# Mutating a minibinder against MsrA

The binder covers one helix of peptide methionine sulfoxide reductase MsrA and the strands and loops beside it, a surface that mixes nonpolar side chains with polar and charged ones. All structures and binding effects here are model predictions, and experiments could disagree.

Target: MFFRRQPPEHKMRLPSADEALPGRDTPIATSTLHAVLNTRIQPPFPEGMQQIVFGMGCFWGAERRFWQQPGIFTTAVGYCGGLTPNPTYEEVCSGLTGHNEVVLVVFDPEQTSLESLFRVFWESHDPTQGMQQGNDAGTQYRSGIYVSNMHQRTLAEVSKANYANALQDAGLDPITTEILPADAFYYAEDYHQQYLHKNPNGYCGLGGTGVRLPG

Starting binder: RLSPLEELRRALAALEAFFRRNRGSSGSRSRSMTEVAESFARDFSRYFPGDRELRPLARDRVRSLLRR

Predicted structure:
Amino acid sequence: MFFRRQPPEHKMRLPSADEALPGRDTPIATSTLHAVLNTRIQPPFPEGMQQIVFGMGCFWGAERRFWQQPGIFTTAVGYCGGLTPNPTYEEVCSGLTGHNEVVLVVFDPEQTSLESLFRVFWESHDPTQGMQQGNDAGTQYRSGIYVSNMHQRTLAEVSKANYANALQDAGLDPITTEILPADAFYYAEDYHQQYLHKNPNGYCGLGGTGVRLPG
Amino acid sequence: RLSPLEELRRALAALEAFFRRNRGSSGSRSRSMTEVAESFARDFSRYFPGDRELRPLARDRVRSLLRR
């Protein structure tokens, strides 16, 4: 039996408020235009748009999975779920911000549904791996859903329960996904935005469990 | 922006569809229904702060769904 290689201990757990890096008051500079959709990636967004935030491992591949869906106004990659204000990529990777790598998804509820977005989420990564995704170990790669209202919260919990039942039926592990309020979303650096479009030879392998979300 | 009532209606519809899917189940699936209902109740005040009109309606609806 092979023992799994372990990253440094502090990268495998969330920091306390005393351990968290101080960050800064000034947002990290990034572009205002989506390189694929030609829409704004920062507010204000058109009336009627909704937004939700997902963490499912490396945000390069995650962003692409969502911008390819019908009814998406824009996407952006960033950091959410932690303590440090306006963190840099390097600070997030240190494990001392508490932030997750995430995708902001801004969508038109008349052209797509939360149910279809949750299907993309559950079926595009392995949500059973705790503080890692595939070969990417660290708290910034954890599975997470960050919701803006009670409808989103309830549907996230319902879809999690449905998917957990399907995983159990297939003999797979329990879900480790966190479901939290979408407090602050901090935009990542410009070169991360639409990375796989800007870098055609880039790679970010996301893979699901092979289990479909019922319904 | 959804109104509070419309937001609640959509949340309850999602919950109803889930309970309908799992009605008559036992073991872990029955436990999942209880856990989802408890999560709904815990989070109500966060998303409808200060509400005194919608909470009884939501509570009664959830109780009705669990009894079926």

The binder has 68 residues, so higher numbers always belong to the target. Each mutant is made from and compared with the current lead, initially the starting binder.

## L2R and R46V

L2 grazes the target's Q50, and R46, in helix 2, rests on P181. The mutant is predicted to bind far more weakly. V46 still meets P181, but R2 has no lasting contact, and helix 1 loosens: E7 loses M150 and A11 loses T154. The local changes do not explain why.

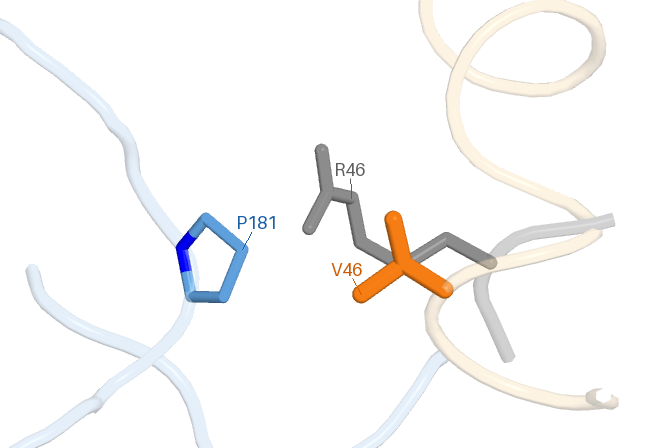
R46V beside P181, with the old side chain gray, the new one orange and the target blue. These views use one predicted model apiece and draw its polar contacts as dashes; the text follows the consensus of the predictions, so the two can differ.

## S39Q and F40M

In helix 2, S39 hydrogen-bonds to E157, while F40 covers M150 and T154. These mutations are predicted to destabilize the complex greatly. Q39 loses the hydrogen bond, and M40 trades M150 for E157. A flexible chain may cover this patch less well than a ring.

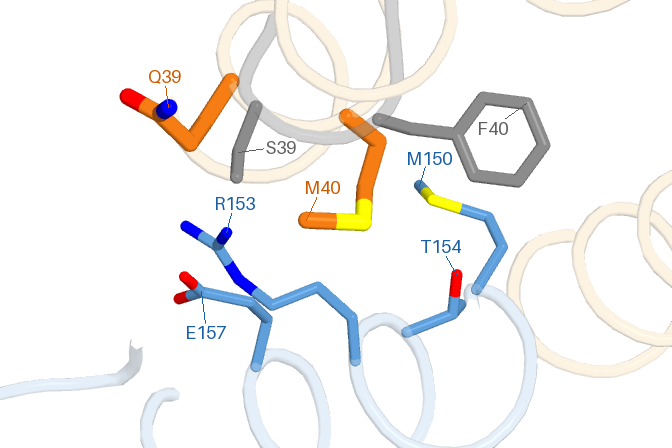
S39Q and F40M with target residues M150, R153, T154 and E157.

## F44M and F48T

F44 in helix 2 brushes M150, and F48 in the following loop lies against it. The result is a much poorer predicted binder. M44 reaches M150, but T48 and E7 lose it. Threonine is probably too short to replace the ring.

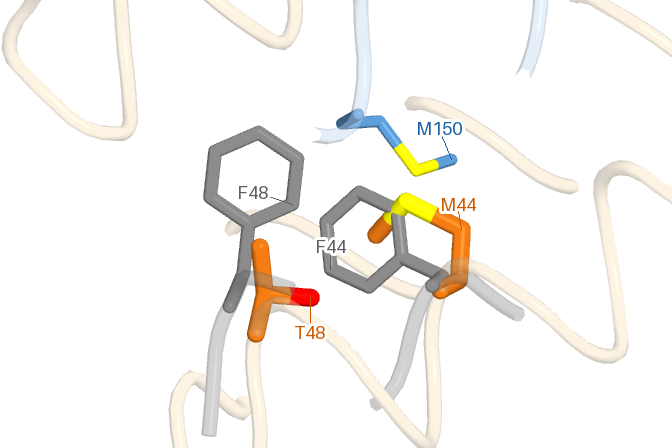
F44M and F48T around the target's M150.

## E7Y and A14L

In helix 1, E7 contacts N149 and M150 and hydrogen-bonds to the M150 backbone, while A14 touches L155. The mutant is predicted to bind much more weakly. L14 adds H151 and T154, but Y7 keeps only N149. Losing the backbone bond may be costly, or leucine may crowd the helices.

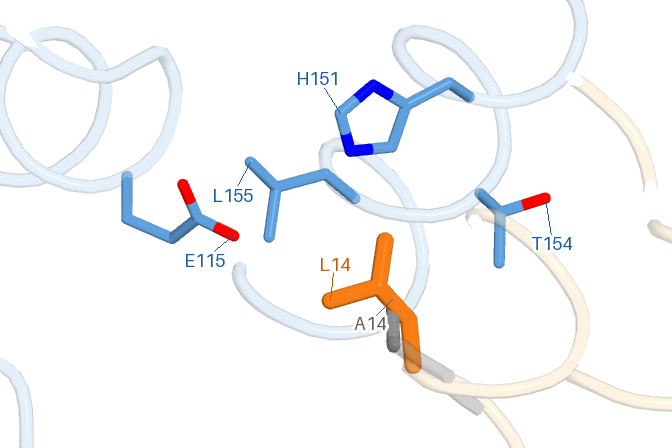
A14L among target residues H151, T154 and L155.

## F18Y and Y47E

F18 in helix 1 spans V158, A161 and N162, and Y47 in helix 2 meets N149, M150 and R153. Strong destabilization of the complex is predicted. E47 forms a salt bridge with R153 and touches P181 but leaves N149 and M150. Y18 loses N162, and E7 its backbone bond. The charge pair apparently cannot repay these losses.

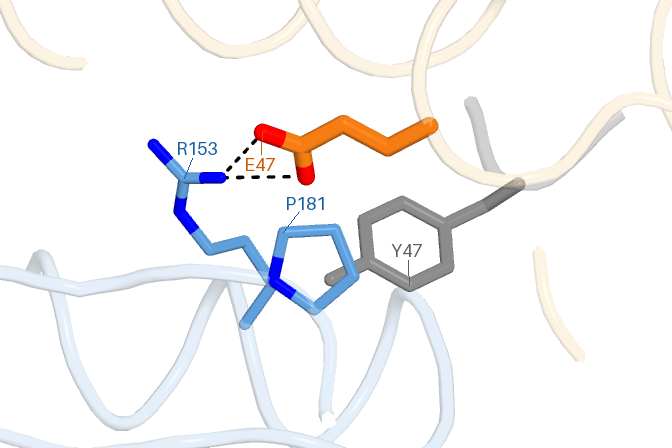
Y47E near R153 and P181, with the old binder overlaid on the new pose.

## L2N and S39A

L2 lightly touches the target's Q50, and S39 hydrogen-bonds to E157. This mutant is a poorer predicted binder. N2 finds no stable partner, and A39 touches E157 without a hydroxyl to bond with it, a plausible cause.

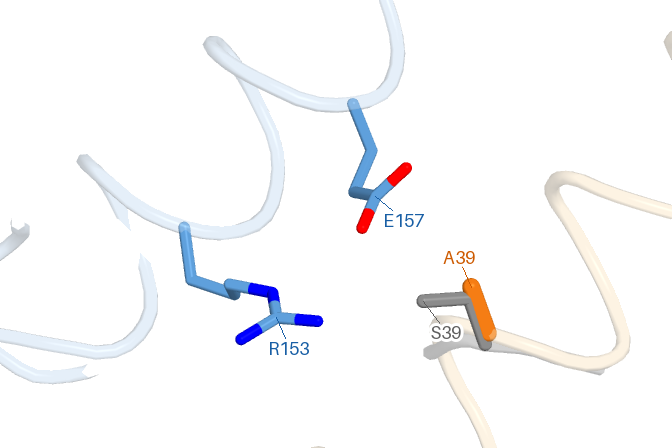
S39A beside the target's R153 and E157.

## E7D and F44L

E7 bonds to the M150 backbone, and F44 only skims that residue. The pair is predicted to stabilize the complex, and this mutant becomes the current lead. D7 hydrogen-bonds to the backbones of both M150 and H151, and L44 settles against M150, although A11 loses T154. The shorter carboxylate probably caps the target helix, whose first turn exposes backbone NH groups, but either mutation could contribute.

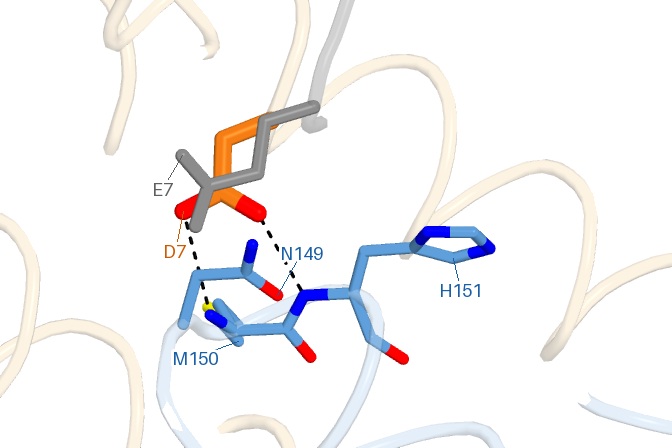
E7D with target residues N149, M150 and H151.

## S39I and R63A

In the current lead, S39 only grazes R153 and E157, and R63 in helix 3 has no regular target contact. Predicted binding is essentially unchanged, so neither mutation is kept. I39 leans on E157, perhaps replacing what little serine supplies here.

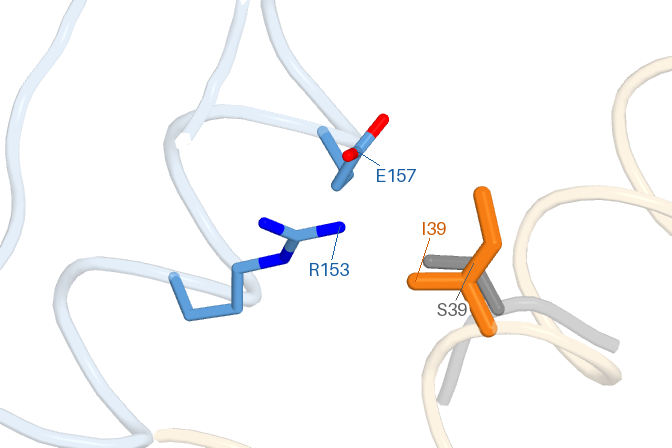
S39I next to the target's R153 and E157.

## R21Y and F40W

R21 in helix 1 brushes N162, and F40 sits on M150 and T154. Together the mutations give a far poorer predicted binder. Y21 meets N162 and W40 adds a hydrogen bond to T154, but packing is lost between D43 and R153 and between L44 and M150. The larger indole may displace its neighbors.

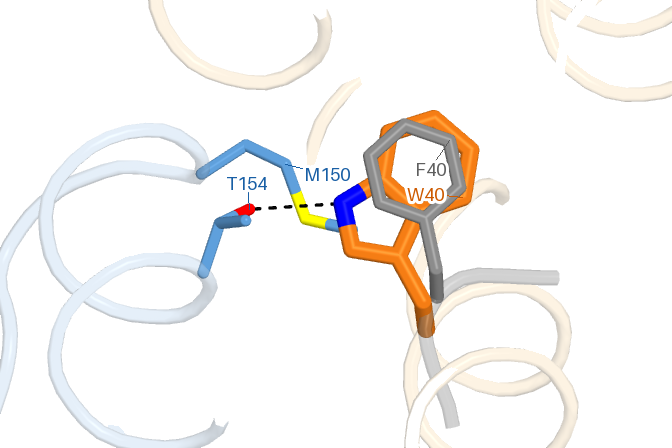
F40W against the target's M150 and T154.

## V36A and F48M

V36 in helix 2 skims E157, V158 and A161, while F48 contacts M150. The mutant is predicted to bind far more weakly. M48 retains M150, but A36 grazes only E157, and F18, F40 and D43 lose N162, T154 and M150 respectively. The original residues may brace the surrounding interface.

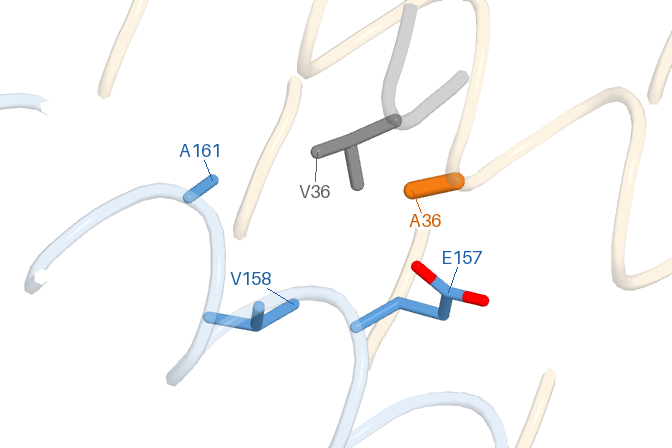
V36A facing target residues E157, V158 and A161.

## L15V and L44F

L15 in helix 1 just reaches T154, and L44 rests on M150. The mutations are predicted to destabilize the complex. Both new residues keep those contacts and A11 regains T154, so contacts offer no explanation. Leucine may fit position 44 better, but L15V confounds the comparison.

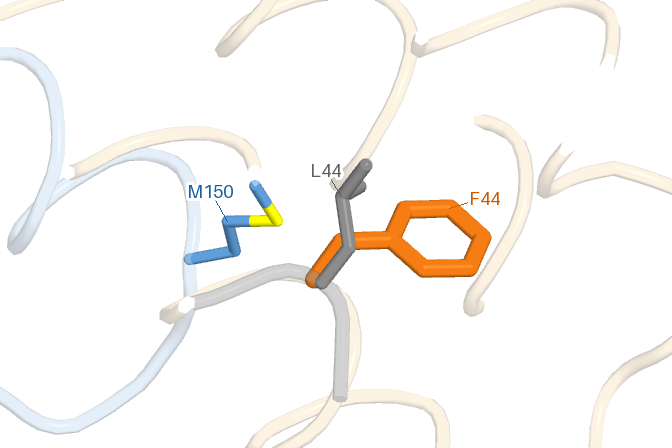
L44F beside the target's M150.

## L2K and F18L

L2 now grazes N149, and F18 lies across V158, A161 and N162. Much weaker binding is predicted. K2 makes no lasting contact, and L18 holds only V158, suggesting that this stretch needs the breadth of a ring.

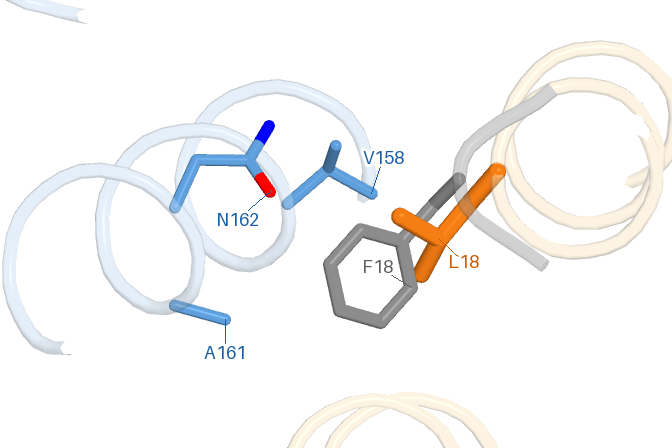
F18L with target residues V158, A161 and N162.

## R10L and D43N

R10 in helix 1 lies against H151. D43 in helix 2 touches M150 and forms a salt bridge with R153. The mutant is predicted to bind more tightly and becomes the current lead. L10 and N43 preserve the packing, without the salt bridge. Leucine may bury more easily than arginine, and asparagine may avoid repulsion from E157, which lies near D43 in the starting binder. Neither effect is isolated.

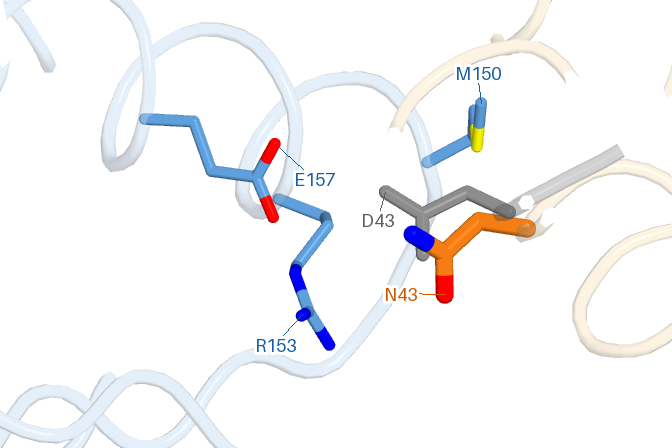
D43N among target residues M150, R153 and E157.

## N22Q and L57E

N22 in helix 1 brushes N162 and N165, while L57 in helix 3 has no consistent target contact. This is a poorer predicted binder. Q22 gains a hydrogen bond to N162, and E57 stays off the target. Contacts do not explain the loss, though the new charge might disturb the binder's fold.

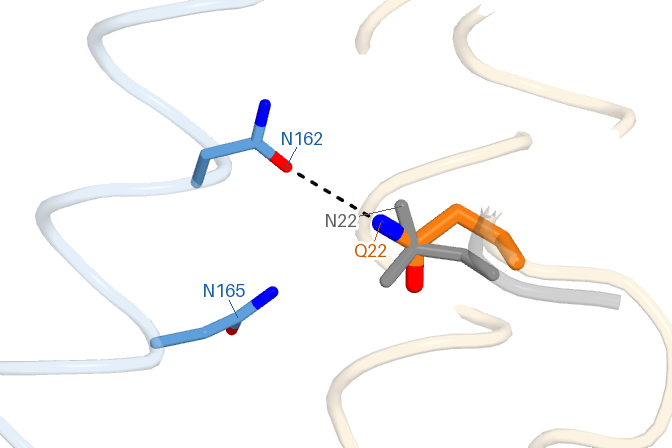
N22Q near the target's N162 and N165.

## R29N and S39Y

R29 in helix 2 contacts N165 and forms a salt bridge with D169, and S39 again bonds to E157 in this lead. The pair is predicted to destabilize the complex severely. N29 hydrogen-bonds to N165 but loses D169. Y39 spreads over M150, R153 and E157 without serine's bond, and F40 loses T154. Lost polar contacts or crowding could be responsible.

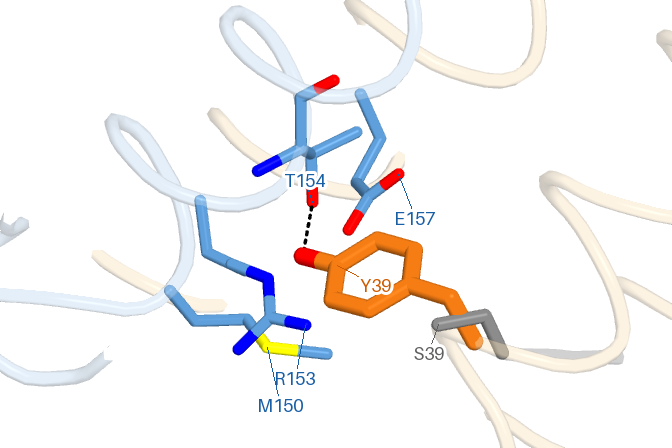
S39Y with target residues M150, R153, T154 and E157.

## A11S and L44Q

A11 in helix 1 sits against M150, which L44 now touches only lightly. The mutant is a much poorer predicted binder. S11 and Q44 keep similar contacts, and N43 gains a hydrogen bond to R153. The likely cost is burying polar groups beside methionine.

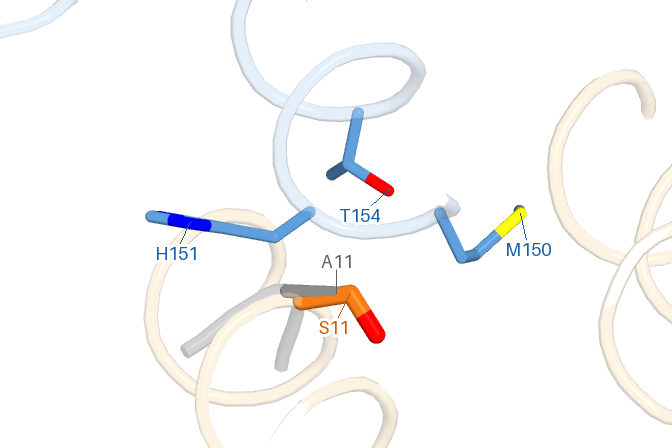
A11S beside target residues M150, H151 and T154.

## E7D, R10L, D43N and F44L together

The best design carries these four mutations and is predicted to bind far more tightly than the starting binder, with a confidently modelled interface.

Final binder: RLSPLEDLRLALAALEAFFRRNRGSSGSRSRSMTEVAESFARNLSRYFPGDRELRPLARDRVRSLLRR

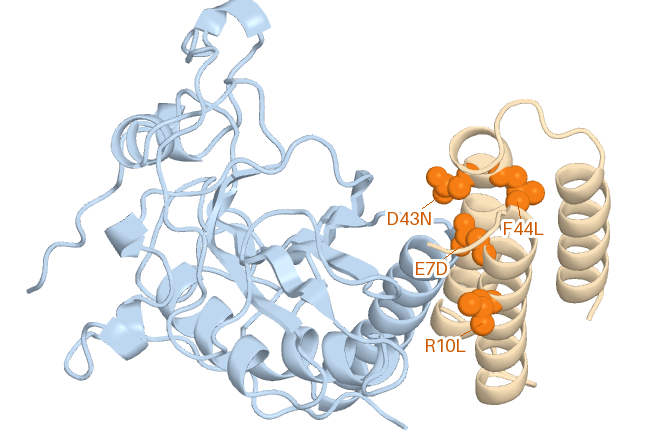
The final complex, with the target pale blue, the binder pale orange and the mutated side chains as orange spheres.

## What MsrA wants from a binder

The predictions favor a nonpolar collar around the target's M150, with a small A11, aromatic F40, Y47 and F48, and leucine at 44. They also favor a short acid at 7 to bond with the M150 and H151 backbones, leucine at 10 against H151, and a neutral amide at 43 near R153. Farther along the target helix, the best design keeps F18 across V158, A161 and N162, S28 and S39 bonded to Q168 and E157, and a long, positive R29 paired with D169.

Because the mutations come in pairs, these single-position preferences remain inferences. The predictions argue against polar residues at 11 and 44, removing the rings at 18, 40, 47 or 48, and adding aromatic bulk at 39 or 40. An extra hydrogen bond or salt bridge appears to be a poor trade for established packing.